An arginine near the end of a helix stands out at this site on 4-carboxymuconolactone decarboxylase from Nocardioidaceae. It shares the surface with other arginines, a glutamate and several small alanines, and our binder against it is a nanobody.

The target sequence: MSVLSDLESSDDPTVRQGLATRRAVLGEAYVRRTLEREAGPGDEQQHLLTGQVWGTLWNREALDRRSRSLVTIALLVAGGHGDELEAHVLGGLRNGLTAEEITEVAIHCGAYCGAPVGLAGMRRVKAALARAATTA

The starting nanobody: EVKLVESGGGLVQPGGSLRLSCAASGSSSPFKEMGWYRQTPGKQRDLVADIAINGFANYGDSVKGRFTISRDNTKNTVYLQMNSLKPEDTAVYYCYGVLDGIGTYWGQGTQVTVSS

Predicted starting complex, target first:
Amino acid sequence: MSVLSDLESSDDPTVRQGLATRRAVLGEAYVRRTLEREAGPGDEQQHLLTGQVWGTLWNREALDRRSRSLVTIALLVAGGHGDELEAHVLGGLRNGLTAEEITEVAIHCGAYCGAPVGLAGMRRVKAALARAATTA
Amino acid sequence: EVKLVESGGGLVQPGGSLRLSCAASGSSSPFKEMGWYRQTPGKQRDLVADIAINGFANYGDSVKGRFTISRDNTKNTVYLQMNSLKPEDTAVYYCYGVLDGIGTYWGQGTQVTVSS
């Protein structure tokens, strides 16, 4: 049984709703690549994240999806989480962010978090934007 | 009740073209993502293409350059233009749609057969 199919069939409606939100924000290709794998020990974390992050946090109304993407990209630059940053760059484009807005976030982070952090984030942003341009 | 209905499948020769359509009904809000999977018997379904409400699209590696996904948001309809078809494109093609914060919905599938 795959992690993805376990989430789809979860008896927790917040988890099922969270999976739908995750698909809407990051796209089916990312969700499949990340979760279409055999379930095993430790995958309880995916149920927690899907419910808490995607089913709860991302459905709060004070920020729209576009704004949540901007905040999330900034946090991933600041934290040095390059793989997840690339996923959210592509997700940001899906949710109406422009390449210019996304690169501006990395510039902003360089000013507040230090130039090496911002430059490392910008390299990953540019890598993801390059991939989006070749698939578009 | 949310419902997705595929159409446009059929038999076509190698090198030919087909256009699939999928119309969604029963939803008051637009689908944030729509797309197509395909499945051959006994195998896992493969992502063919997906498209966000703003038109941002992704394609599976085996169909890039040959298939084009598009959508009409006013009709809640997604399309798949399939060109340069190959025998390995033979499958049941399933439409899906995502209602953000609610769920994912699937169509019944339409058969595409590429054979000489």

Every structure and outcome here comes from computed models of the complex, and nothing is measured. Numbering runs sequentially along each chain, without an antibody scheme, and mutations are always in the binder.

That arginine is the target's Arg94. At the start, it forms salt bridges with the binder's Glu33 and Asp50, while Ala52, Asn54 and Phe56 of CDR2 gather around it. CDR3 lies along the target helix bearing Arg23 and Ala24, and its Asp100 pairs with the target's Arg65.

We begin with glutamine in place of Lys32 in CDR1 and valine in place of Ala57 in CDR2. The modelled interface improves. Glutamine keeps lysine's contact with target Ala24 without holding a positive charge near Arg65. Valine rests against target Ala136, where alanine only grazed Thr135. Either relief of repulsion or added packing could be responsible, and both mutations pass into the current lead.

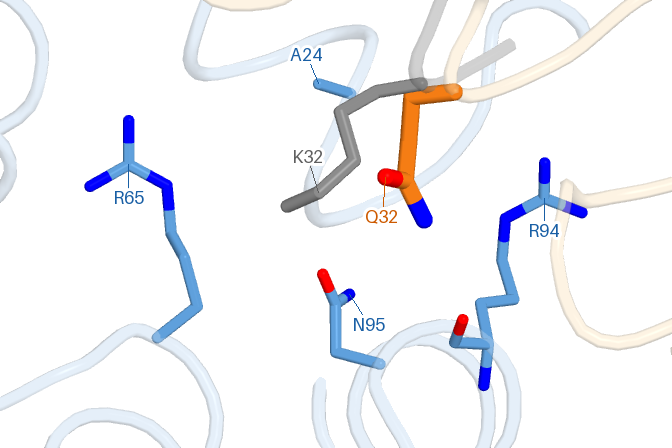
Glutamine in place of Lys32 near target Ala24 and Arg65, with the old side chain gray, the new one orange and target residues blue. In every panel, a dashed line is a polar contact in that particular model; the discussion ignores those that don't recur across predictions.

Next come tryptophan in place of Glu33 in CDR1 and tyrosine in place of Thr104 in CDR3. This variant ranks far lower. In the current lead, Glu33 pairs with target Arg94 and hydrogen-bonds to the backbone of Glu28, while Thr104 hydrogen-bonds to target Arg23. Bulky rings plausibly disrupt these polar contacts, but the variant has no reliable pose to inspect.

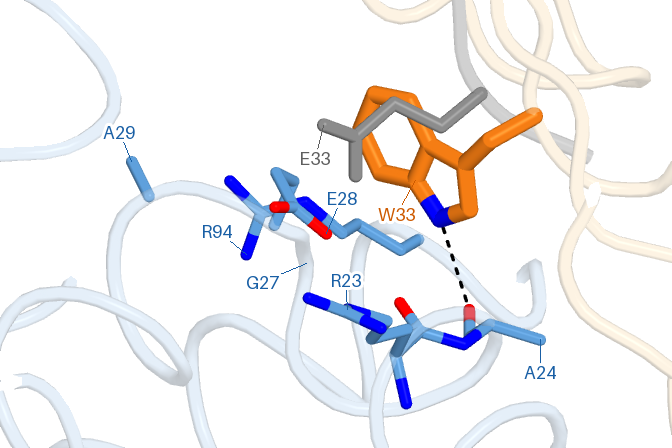
Tryptophan in place of Glu33, with target Gly27, Glu28 and Arg94.

With leucine in place of Asn54 in CDR2 and glutamate in place of Asp100 in CDR3, predicted binding is far weaker. Leucine's side chain cannot reproduce asparagine's hydrogen bonds to the target backbone at Leu93 and Arg94. Glutamate keeps aspartate's charge, but may be too long for its contacts with target Thr21, Ala24 and Arg65. Both explanations are inferences, since the binder's placement is uncertain.

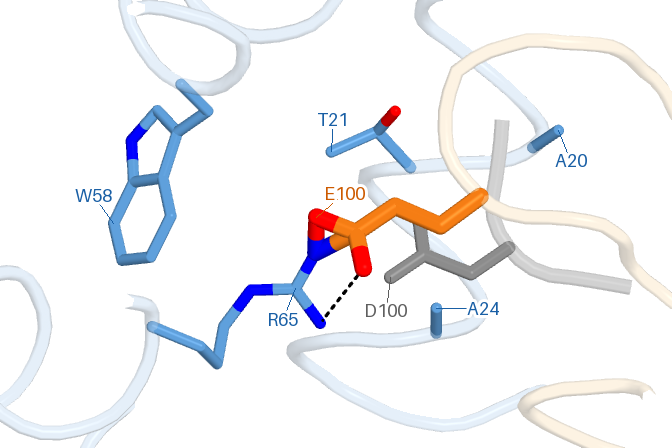
Glutamate in place of Asp100, with target Thr21, Ala24 and Arg65.

Within CDR3, we try valine in place of Leu99 and proline in place of Gly103. The modelled interface deteriorates sharply, and no dependable pose emerges. Both original residues merely brush target Ala20, so lost contacts explain little. Valine and proline restrict the backbone and may distort the loop.

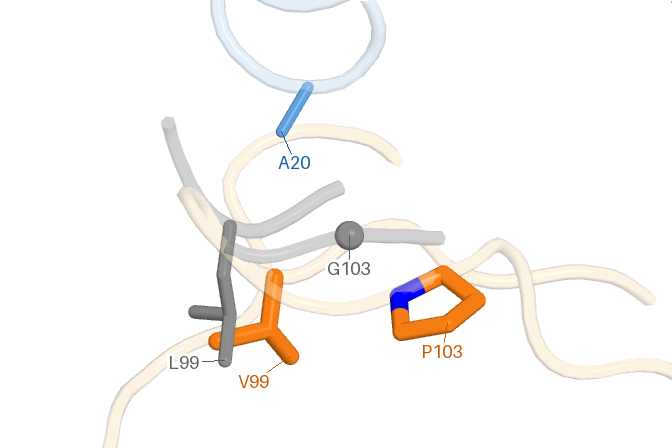
Proline in place of Gly103 and valine in place of Leu99, with target Ala20.

Now consider leucine in place of Asn58 in CDR2. The variant ranks far higher and becomes the current lead. Asparagine skims target Ala29 and Thr135, and leucine touches Arg94 and Arg131 just as lightly, which hardly explains the gain. Elsewhere, binder Thr104 gains a hydrogen bond and packing with target Glu28, while binder Glu33 loses its packing against Gly27 and Glu28. The benefit may come from a resettling of the whole interface.

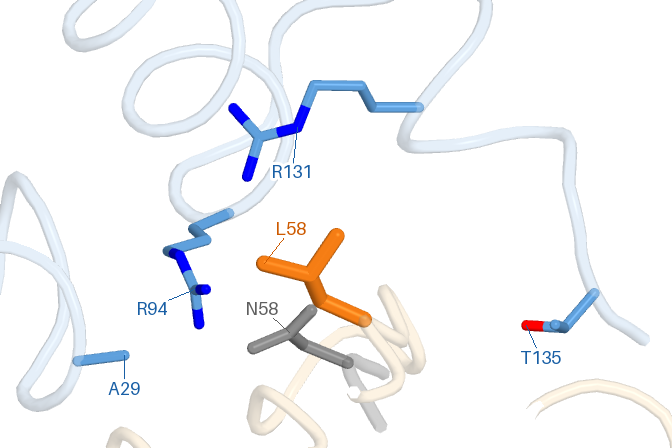
Leucine in place of Asn58, with target Ala29, Arg94, Arg131 and Thr135.

Also in CDR2, we put aspartate in place of Ala52. Predicted binding is much weaker. Simple packing against target Arg94 becomes a salt bridge, but binder Asn54 loses its hydrogen bonds to the target backbone, and binder Gln32 leaves Ala24. With Glu33 and Asp50 already serving that arginine, another carboxylate probably crowds the arrangement.

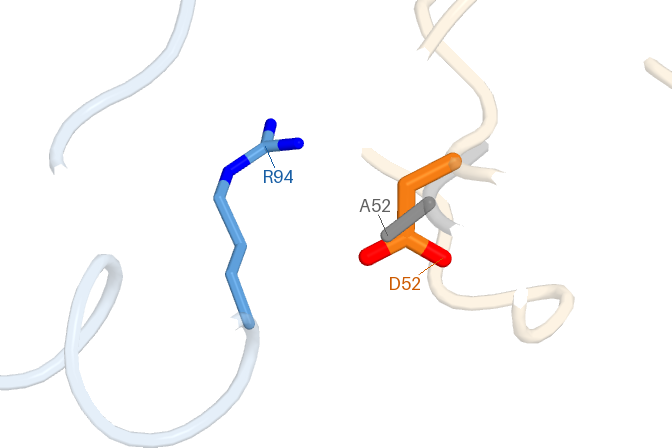
Aspartate in place of Ala52, with target Arg94.

Over in CDR1, arginine in place of Ser29 leaves the ranking essentially unchanged. Neither side chain makes lasting contact with the target, which probably explains the indifference despite small packing shifts elsewhere. The current lead stays.

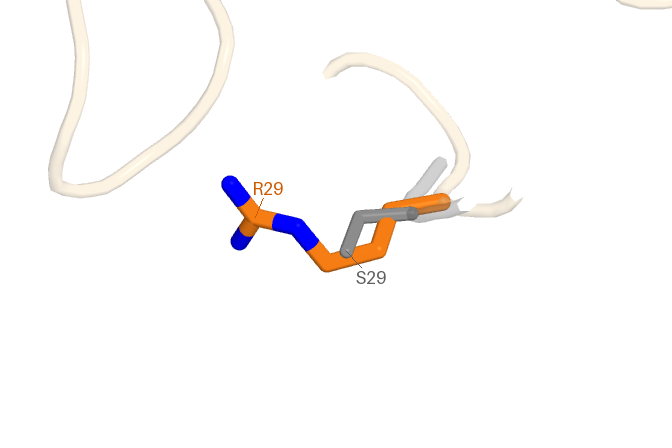
Arginine in place of Ser29, with no target residue close enough to draw.

Next door, threonine in place of Ser28 gives about the same predicted binding. Neither residue engages the target steadily, and although binder Trp106 picks up contact with target Glu28, the mutation is not kept.

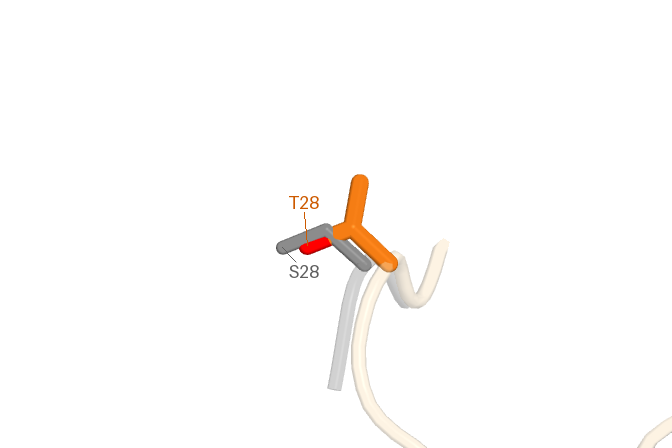
Threonine in place of Ser28, with no target residue within drawing range.

In CDR2, we try isoleucine in place of Leu58. It ranks lower. The light touch on target Arg94 remains, while that on Arg131 disappears. As the two side chains are isomers, shape seems to matter beyond hydrophobicity, though such faint contacts are thin evidence.

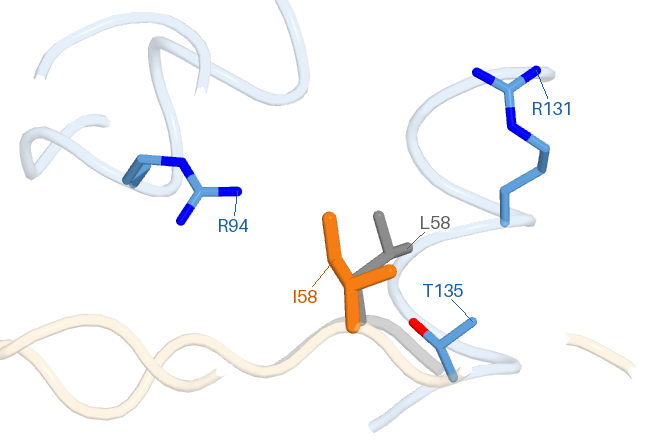
Isoleucine in place of Leu58, with target Arg94, Arg131 and Thr135.

Now we combine tryptophan in place of Leu58 with valine in place of Gly101 in CDR3. The modelled interface deteriorates. Tryptophan lies against target Ala29, and valine against target Asn59, whereas glycine only grazed Gln17 and Ala20. Meanwhile, target Glu28 trades binder Thr104 for Tyr37 and Leu47, and binder Trp106 loses target Arg32. The new packing apparently fails to repay that rearrangement, though we cannot blame either mutation alone.

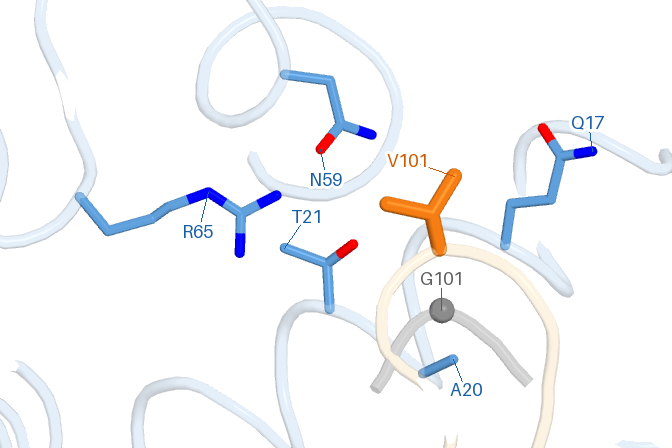
Valine in place of Gly101, with target Gln17, Ala20 and Asn59.

With histidine in place of Gln32 and tyrosine in place of Asp100, predicted binding is weaker. Histidine gives up glutamine's contact with target Ala24. Tyrosine spreads over target Ala20, Arg23 and Ala24, but forfeits the salt bridge to Arg65. Either loss might outweigh the extra aromatic contact.

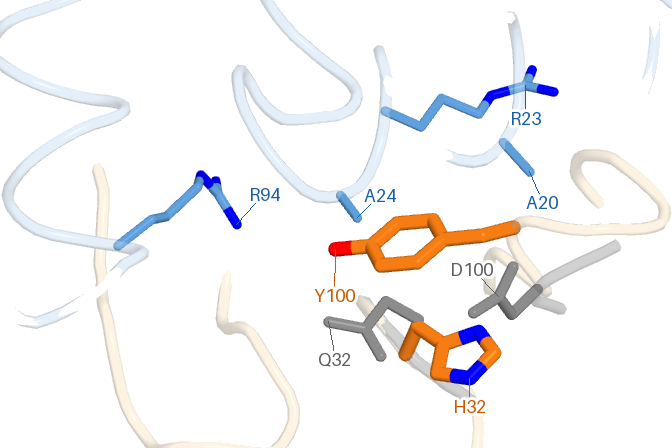
Tyrosine in place of Asp100 and histidine in place of Gln32, with target Ala20, Arg23 and Ala24 and the old binder laid onto the new pose.

Then comes tryptophan in place of Val98 in CDR3, which ranks far lower. Valine sits against target Arg23, and tryptophan extends to Ala24 and Glu28 as well. However, binder Gln32 and Asp100 lose their packing on Ala24, and binder Tyr96 loses Glu28. The large ring seems to win its contacts by displacing its neighbours.

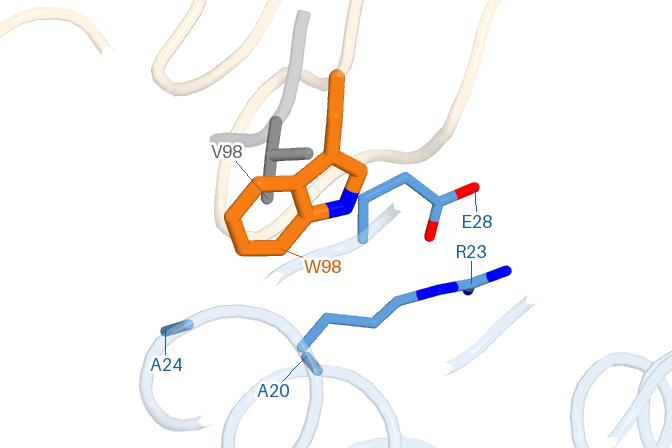
Tryptophan in place of Val98, with target Arg23, Ala24 and Glu28.

Along the same loop, we put lysine in place of Thr104. The modelled interface deteriorates badly. Threonine hydrogen-bonds to both Arg23 and Glu28 of the target. Lysine packs against them and reaches target Glu8 for a salt bridge, but loses those hydrogen bonds and brings positive charge close to Arg23 and Arg32. A small hydroxyl, able to donate and accept, probably suits this mixed patch better.

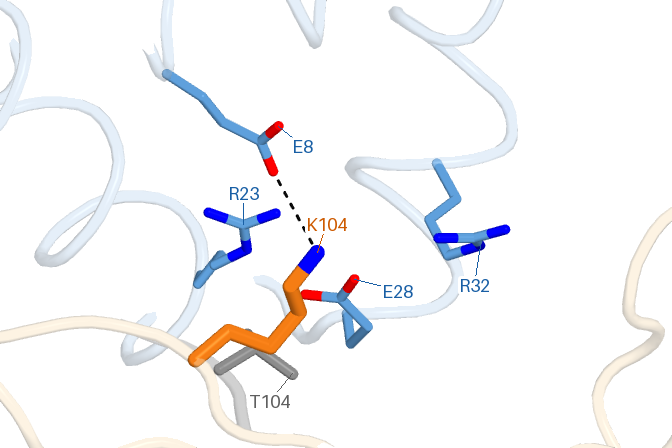
Lysine in place of Thr104, with target Glu8, Arg23, Glu28 and Arg32.

In CDR2, alanine in place of Val57 comes with glutamate in place of Leu58. The pair ranks lower. Position 57 shifts its glancing contact from target Ala132 to Thr135, and glutamate forms a salt bridge with Arg94. Yet target Glu28 exchanges binder Thr104 for Tyr37 and now lies near the like-charged binder Glu33, while Trp106 loses target Arg32. These shifts may cost more than the bridge provides, but the two mutations cannot be separated.

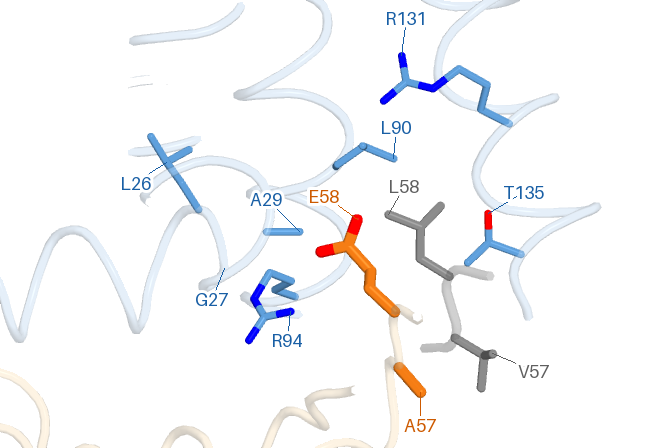
Glutamate in place of Leu58 and alanine in place of Val57, with target Arg94, Arg131 and Thr135.

With arginine in place of Asp50 in CDR2, predicted binding is far weaker. Aspartate pairs with target Arg94, so reversing the charge presumably turns attraction into repulsion. The variant cannot be placed well enough to confirm this.

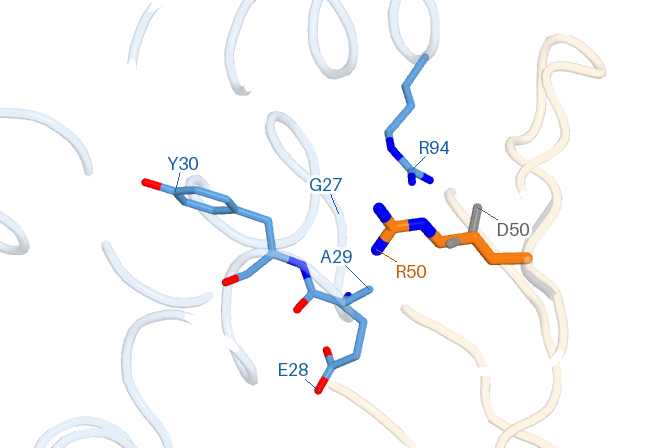
Arginine in place of Asp50, laid onto the earlier design's pose, with target Glu28, Ala29 and Arg94.

The best design overall therefore carries Gln32, Val57 and Leu58. It ranks far higher than the start, and its interface is predicted with moderate confidence.

Its sequence: EVKLVESGGGLVQPGGSLRLSCAASGSSSPFQEMGWYRQTPGKQRDLVADIAINGFVLYGDSVKGRFTISRDNTKNTVYLQMNSLKPEDTAVYYCYGVLDGIGTYWGQGTQVTVSS

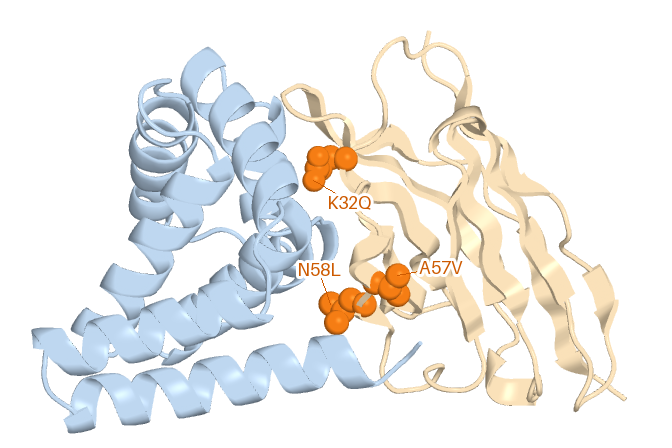
The whole final complex, with the target pale blue, the binder pale orange and the side chains that differ from the start as orange spheres.

So what does this target want? Around its Arg94, the predictions favor acids at binder positions 33 and 50, a small alanine at 52, an asparagine at 54 to bond with the backbone, and packing from Phe56, which no variant tests. Leucine is the best residue tried at 58, for reasons its contacts leave unclear.

Facing target Arg23, Ala24, Glu28 and Arg65, the favored binder has a neutral glutamine at 32, a compact valine at 98, an aspartate at 100 and a hydrogen-bonding threonine at 104. The predictions argue against positive charge beside the target's arginines, further acids around Arg94, a bulky ring at 98 and, more tentatively, a stiffer CDR3. In these models, a new salt bridge or a broader contact tends not to pay when it displaces interactions already in place.